The target is a bacterial restriction endonuclease.

Target sequence: MNHEERIKQIVEIAYDRLCGKITGQRIEVSNEASLQLQLASILKTLGELYEETPDERFIIELEKNVTLGSGTFVKSKTEKAKIDIWFSLENVKNAEKHSCAIELKYFKKTNHREPNNRYDVFKDLHNLERYGGFVNAGYLLVATDHPHYINQDNFSPDTGDFDFREGRSYSAGTELLYRTSNPYGPPITLKGTYDFSWRAVETGLSFLFIRVDPWG

Starting minibinder: MKKKKKKEKEFLLDLFEEFAELLREIQRKGFHEDEKTRKTLRKLLPNLIRKYVKSGMKSDPEVRKKLKKILKQLVEMGIITEEDMKKYIN

Computed backbone of the complex, before any changes:
């Protein structure tokens, strides 16, 4: 099985197992740290199953610091990232490495930072599209207990670009921006094509799970 | 032996439980009849067996019992034969 297929199976099976454990009430996920713990635990167990030779090692790290292709120290603050979950299949004899970044978001109904939370999701997609120097695959998992992110009827025109409601889609090259004089962040241009489909895992909890090409 | 062997046993039992749950879900959804799924399961099983052998837990009754359940389910799903199962548990 090639490395791309192995990484895809590890992540997507782990995601399905996470959802099944929540639906079956075997675990509870109530915040981003719980999401990270539960997903990483499943990844660690399944990932070692995908070591195909005695010379391969599955390695997983949480909160991994990376530098995003910066050539200058003056700009490095905005080009540093902390990957929520990073894992790698590494061959100890030939130094071959195949790795994946997973970014997590958990938006609670009691959080009053919408629409900036909506912007931050697209910022995560933007970052993942630029991880090609660090990883071979990228994923974004957004969890929420708040229907606003999934099916709210209307957004303010000032922030309406940042829309990942059920059934929304974007073509590669789409630019998303605030339409106000004092934006929370700069415009985001997407490299990939994205379709947004939410999965209800239990009453009051839904997931958005997106594969991201780290080369865009 | 106590502390290191306990951690290795706990990990192996967790791995076996995750794999067993994966098999139950595949069978419940009818995906065990899909050739791509069958091929994937046949590729994953040798990896599972290698972890079991390297663990040094071949004589641990709890570990053997969980592995035997997994192998029996794979036979029931038509992924391996009874002969294959006997080979792996020895």
């Amino acid at each position: 099985m090639n490395h791309e297929e192995r990484i895809k199976q590890i992540v997507e099976i782990a995601y399905d197992r996470l959802c099944g454990k929540i639906t079956g009430q075997r675990i509870e996920v109530s915040n981003e740290a719980s999401l990270q713990l539960q997903l990483a635990s499943i990844l660690k167990t399944l990932g070692e199953l995908y070591e195909e030779t005695p010379d391969e090692r599955f390695i997983i790290e949480l909160e991994k610091n990376v530098t995003l292709g910066s050539g200058t120290f003056v700009k490095s603050k905005t080009e540093k990232a902390k990957i929520d979950i990073w894992f790698s299949l590494e061959n100890v004899k030939n130094a071959e490495k195949h790795s994946c970044a997973i970014e997590l978001k958990y938006f609670k109904k009691t959080n009053h930072r919408e629409p900036n939370n909506r912007y931050d999701v697209f910022k995560d997609l933007h970052n993942l599209e630029r991880y090609g120097g660090f990883v071979n695959a990228g994923y974004l998992l957004v969890a929420t207990d708040h229907p606003h992110y999934i099916n709210q009827d209307n957004f303010s025109p000032d922030t309406g670009d940042f829309d990942f409601r059920e059934g929304r889609s974007y073509s590669a090259g789409t630019e998303l921006l605030y339409r106000t004089s004092n934006p929370y962040g700069p415009p985001i241009t997407l490299k990939g094509t994205y379709d947004f489909s939410w999965r209800a895992v239990e009453t009051g909890l839904s997931f958005l799970f997106i594969r991201v090409d780290p080369w865009g | 032996m106590k502390k290191k062997k306990k951690k290795e046993k706990e990990f192996l039992l967790d791995l076996f439980e995750e794999f067993a749950e994966l098999l139950r879900e595949i069978q419940r959804k009818g995906f065990h009849e899909d050739e791509k799924t069958r091929k994937t399961l046949r590729k994953l099983l040798p990896n599972l067996i290698r972890k079991y052998v390297k663990s040094g837990m071949k004589s641990d009754p709890e570990v053997r019992k969980k592995l035997k359940k997994i192998l029996k389910q794979l036979v029931e799903m038509g992924i391996i034969t009874e002969e294959d199962m006997k080979k792996y548990i020895n």

Every structure and change in binding described here is predicted by computation, and none is measured.

## Mutant 1

What happens when the binder has phenylalanine in place of Glu18, arginine in place of Lys29 and phenylalanine in place of Lys43?

Result: Predicted affinity increases greatly, and this mutant becomes the incumbent. In binder helix 1, position 18 trades salt bridges with target Arg17 and Lys21 for a largely nonpolar bed of Ile42, Thr45, Leu46 and Leu49. The previously unengaged position 29 now pairs with target Asp16.

In helix 2, Lys43 only grazed target Met1, whereas Phe43 lies against Met1, Arg6, Tyr50 and Glu52. Binder Thr40 gains a hydrogen bond to target Gln9, while Leu15, Phe19 and Asn47 lose some packing. Burying aromatic rings probably helps, but no replacement can be credited alone.

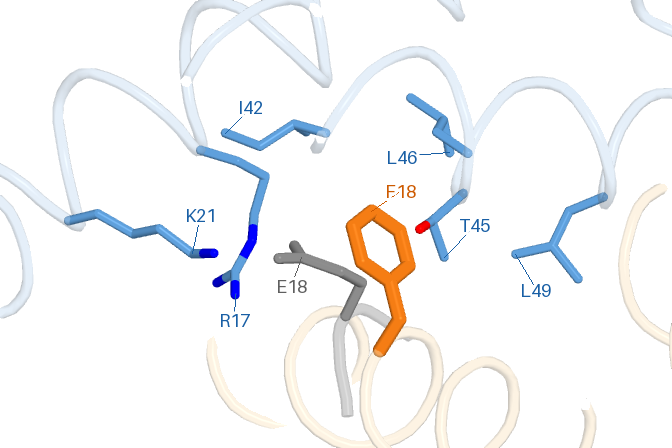
Phenylalanine (orange) in place of Glu18 (gray), with target Arg17, Lys21, Ile42, Thr45, Leu46 and Leu49 in blue. Dashes in these pictures mark polar contacts in a single prediction; the text counts only contacts that most of the models share.

## Mutant 2

How does aspartate fare in place of Asn47?

Result: The mutant ranks far lower, and the model cannot place it reliably. Asn47, in helix 2, hydrogen-bonds to the backbone of target Leu49. Aspartate probably cannot donate that bond, and it brings negative charge to an acidic stretch of the target.

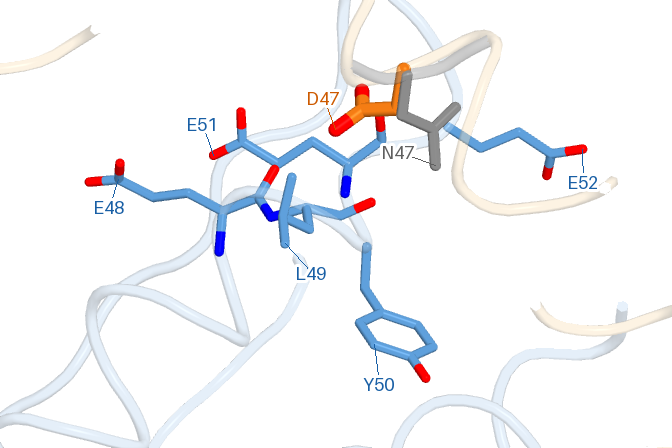
Aspartate in place of Asn47, overlaid on the incumbent's pose, near target Glu48 through Glu52.

## Mutant 3

What about phenylalanine in place of Leu22, tyrosine in place of Arg50 and glutamate in place of Lys51?

Result: This combination badly underperforms in silico, with no dependable binding geometry. In the incumbent, Leu22 only brushes target Ile13, but Arg50 hydrogen-bonds to the backbone of target Glu51 and Glu52, and Lys51 forms a salt bridge with target Glu51. Losing positive charge opposite these glutamates is a plausible cause.

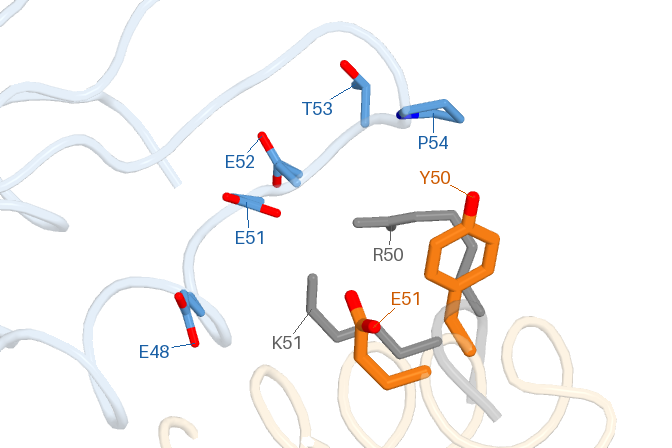
Tyrosine in place of Arg50 and glutamate in place of Lys51, with target Glu48 and Glu51 through Pro54.

## Mutant 4

Does threonine in place of Lys2 matter?

Result: The ranking holds about steady, so the incumbent stays. At the start of helix 1, neither side chain keeps contact with the target.

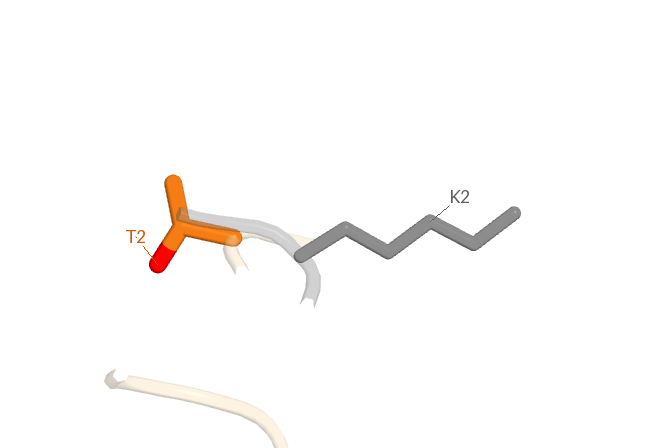
Threonine in place of Lys2, with no target residue nearby.

## Mutant 5

What does histidine do in place of Arg50?

Result: The modelled interaction gets weaker. Arginine bonds to the target backbone at Glu51 and Glu52 and rests against Thr53 and Pro54, while histidine merely skims Pro54. This loop seems to want arginine's reach and charge, which tyrosine also lacks.

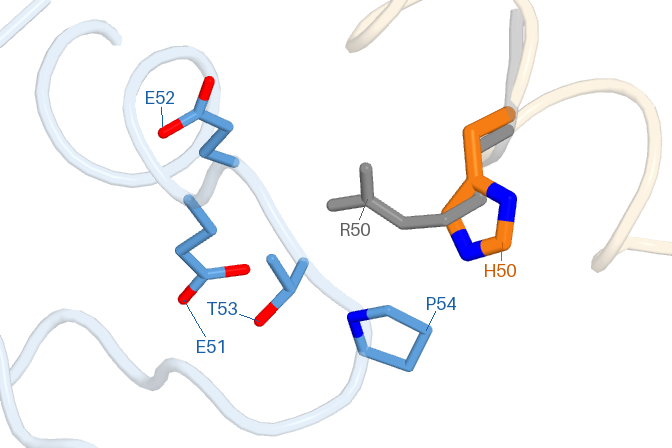
Histidine in place of Arg50, beside target Glu51, Glu52, Thr53 and Pro54.

## Mutant 6

What follows from asparagine in place of Phe18, tryptophan in place of Asn47 and tyrosine in place of Lys54?

Result: By the model, this mutant is far less likely to bind, and its placement is uncertain. Small, polar asparagine probably cannot cover the nonpolar patch beneath Phe18. Tryptophan, like aspartate, removes the compact amide that bonds to target Leu49. Lys54 has no lasting contact to lose, though the three effects cannot be separated.

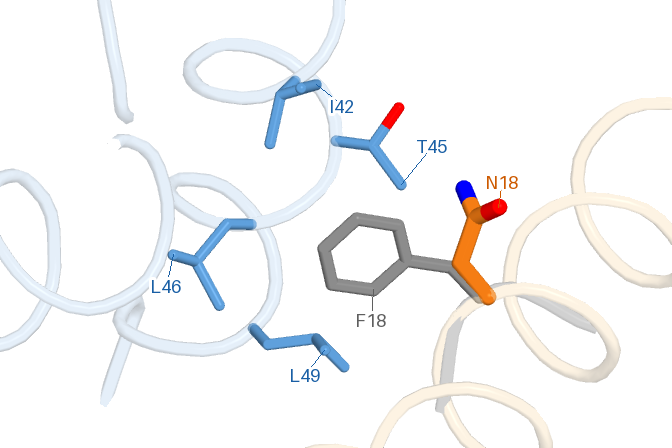
Asparagine in place of Phe18, overlaid on the incumbent's pose, with target Ile42, Thr45, Leu46 and Leu49.

## Mutant 7

And aspartate in place of Ser59?

Result: Predicted affinity is essentially unchanged. This binder loop position does not engage the target with either residue, and Ser59 stays.

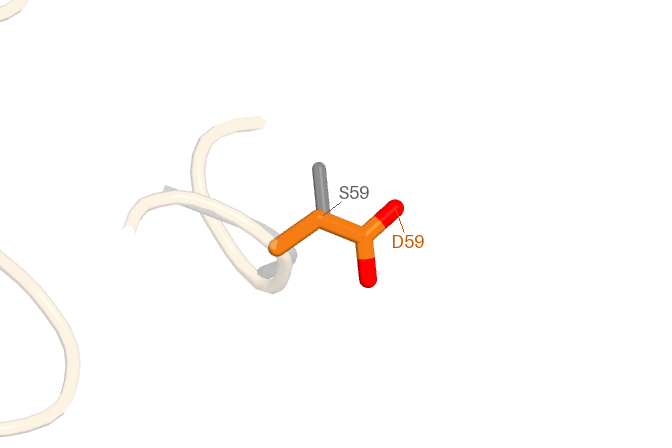
Aspartate in place of Ser59, with no target residue nearby.

## Mutant 8

What is the effect of histidine in place of Phe11?

Result: The mutant outperforms the incumbent in silico and takes its place. Phe11, in helix 1, has had no stable target contact since the first replacements. His11 lies against target Glu48 and hydrogen-bonds to it, and binder Leu15 now meets Glu48 too. A ring that can donate a hydrogen bond likely suits a carboxylate better than a purely nonpolar one.

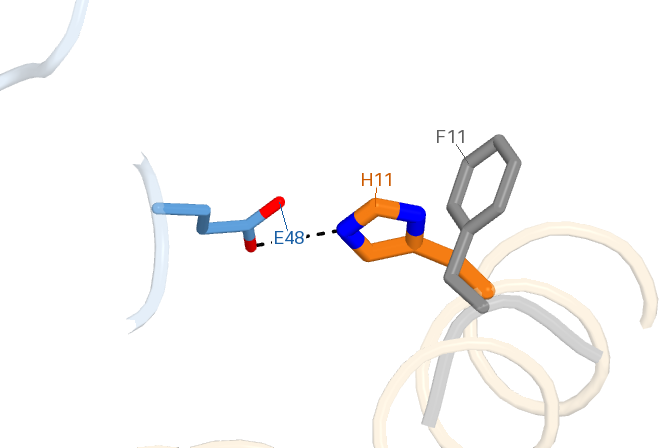
Histidine in place of Phe11, next to target Glu48.

## Mutant 9

How about aspartate in place of Glu17?

Result: The two designs rank about level, so Glu17 remains. The shorter side chain keeps the charge, and neither version of this helix 1 residue holds on to the target.

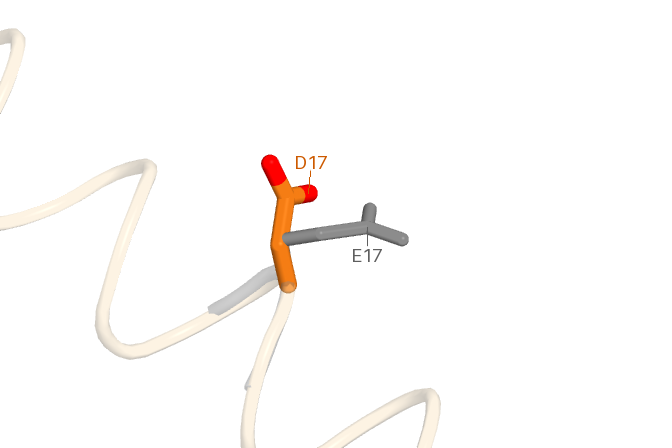
Aspartate in place of Glu17, with no target residue nearby.

## Mutant 10

What comes of isoleucine in place of Glu25?

Result: Predicted affinity decreases. Both side chains, in helix 1, only graze target Arg17. Binder Phe18 gains contact with Arg17, and binder Arg29 no longer sits near the like-charged target Arg199, so the contacts do not explain the drop. Perhaps glutamate attracts Arg17 from a distance.

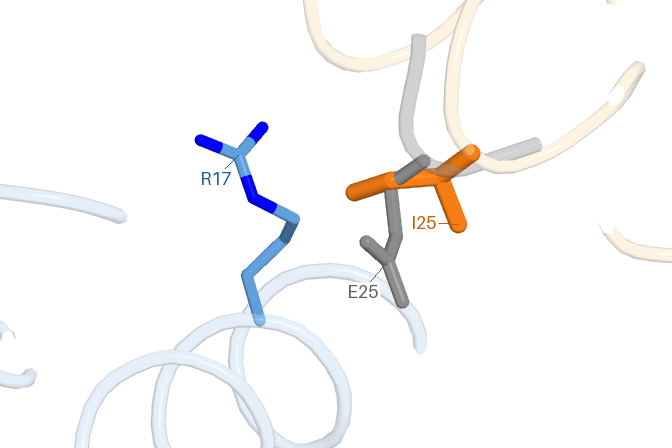
Isoleucine in place of Glu25, near target Arg17.

## Mutant 11

What if the binder has alanine in place of Arg24, valine in place of Glu25 and serine in place of Asn90?

Result: This mutant ranks lower than the incumbent. Positions 24 and 90 have no lasting target contact before or after, and position 25 still just brushes target Arg17. As with isoleucine, the missing negative charge may be responsible, though the contacts cannot settle it.

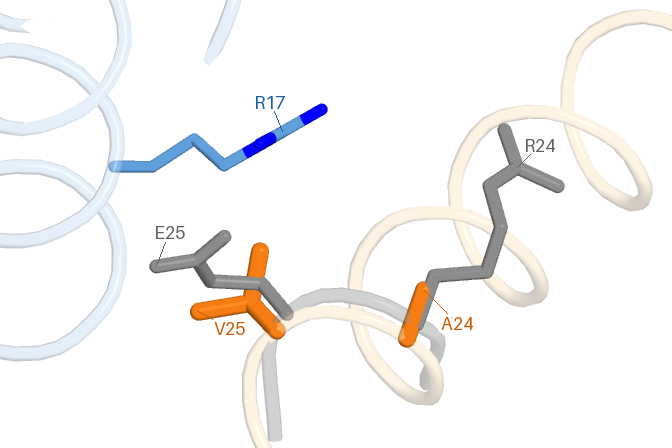
Alanine in place of Arg24 and valine in place of Glu25, with target Arg17.

## Mutant 12

Does glutamate in place of Lys72 make a difference?

Result: The modelled interaction is about as strong as before, and Lys72 stays. The charge reversal falls in helix 3, where neither residue engages the target.

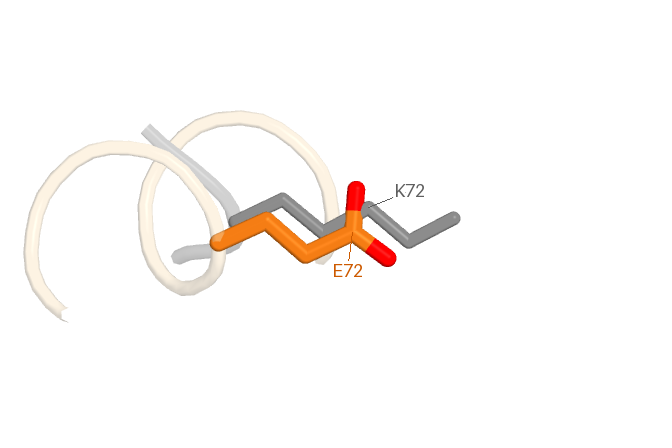
Glutamate in place of Lys72, with no target residue nearby.

## Mutant 13

What do threonine in place of Lys2, alanine in place of Glu10 and tyrosine in place of His32 do together?

Result: In silico the mutant roughly ties with the incumbent, which is kept. None of these positions holds a target contact, old or new. Binder Glu21 adds packing against target Arg17, to no evident benefit.

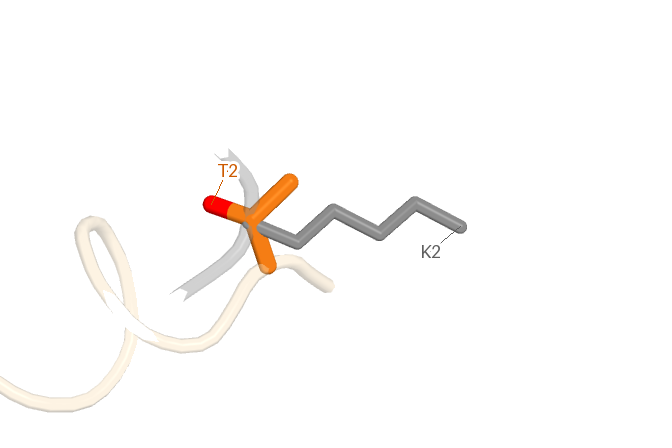
Threonine in place of Lys2, with no target residue nearby.

## Mutant 14

How does the binder fare with proline in place of Leu15, methionine in place of Phe19 and aspartate in place of Glu21?

Result: It is less likely to bind, by the model. Leu15 nestles against target Glu48 and Leu49, whereas Pro15 only grazes Thr45 and Leu49. Position 19 stays marginal. The shorter Asp21 keeps the salt bridge to target Arg26 but loses the one to Arg17. Binder His11 also lets go of target Glu48, and Phe18 of Leu49, possibly because proline distorts helix 1.

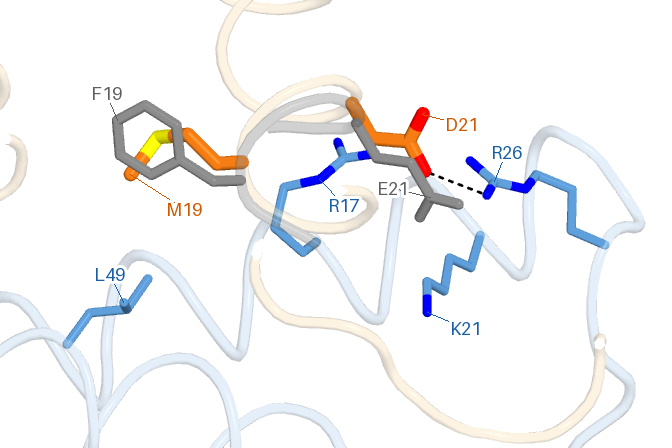
Methionine in place of Phe19 and aspartate in place of Glu21, with target Arg17, Lys21, Arg26 and Leu49.

## Mutant 15

What happens with isoleucine in place of Leu15, asparagine in place of Phe19 and arginine in place of Glu21?

Result: Predicted affinity decreases sharply, and the model settles on no trustworthy arrangement. Arg21 would probably repel target Arg17 and Arg26, the salt-bridge partners of Glu21. Branched isoleucine and polar asparagine may also fit poorly near target Leu49, so the blame cannot be assigned.

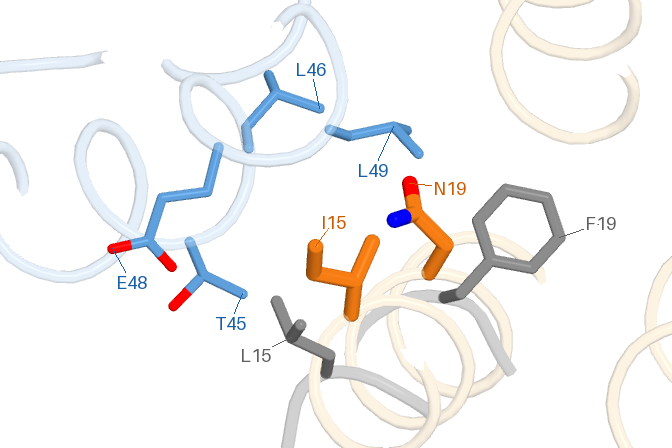
Isoleucine in place of Leu15 and asparagine in place of Phe19, with target Thr45, Leu46, Glu48 and Leu49.

## What the target wants

The best design is mutant 8, which carries His11, Phe18, Arg29 and Phe43 and ranks far higher than the start.

Final sequence: MKKKKKKEKEHLLDLFEFFAELLREIQRRGFHEDEKTRKTLRFLLPNLIRKYVKSGMKSDPEVRKKLKKILKQLVEMGIITEEDMKKYIN

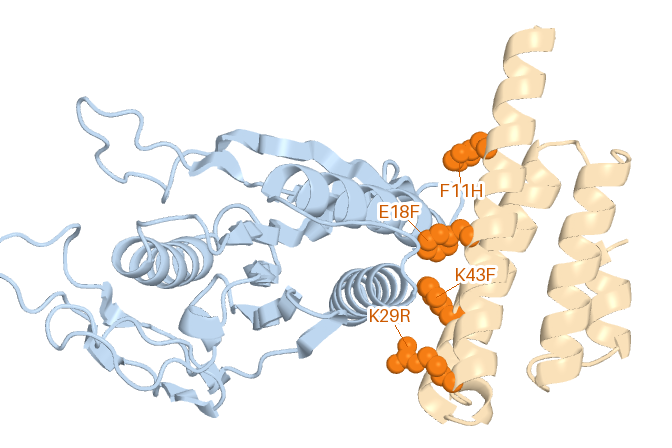
The final complex, with the target pale blue, the binder pale orange and the replaced side chains as orange spheres.

The predictions favor a nonpolar center, with binder Phe18, Leu15, Leu44 and Leu48 gathered around target Leu49, and Phe43 against target Tyr50. Along the target's acidic stretch from Glu48 to Glu52, they favor hydrogen-bond donors and positive charge: His11, Asn47, Arg50 and Lys51. Facing target Arg17, they favor glutamates at binder positions 21 and 25, with Arg29 opposite target Asp16.

The model argues against replacing Asn47, shortening Arg50 or making position 25 nonpolar. On evidence from combined replacements only, it also disfavors proline at 15, a small polar residue at 18 and charge reversal at 21 or 51. The replacements tried at binder positions 2, 10, 17, 32, 59 and 72 make little predicted difference.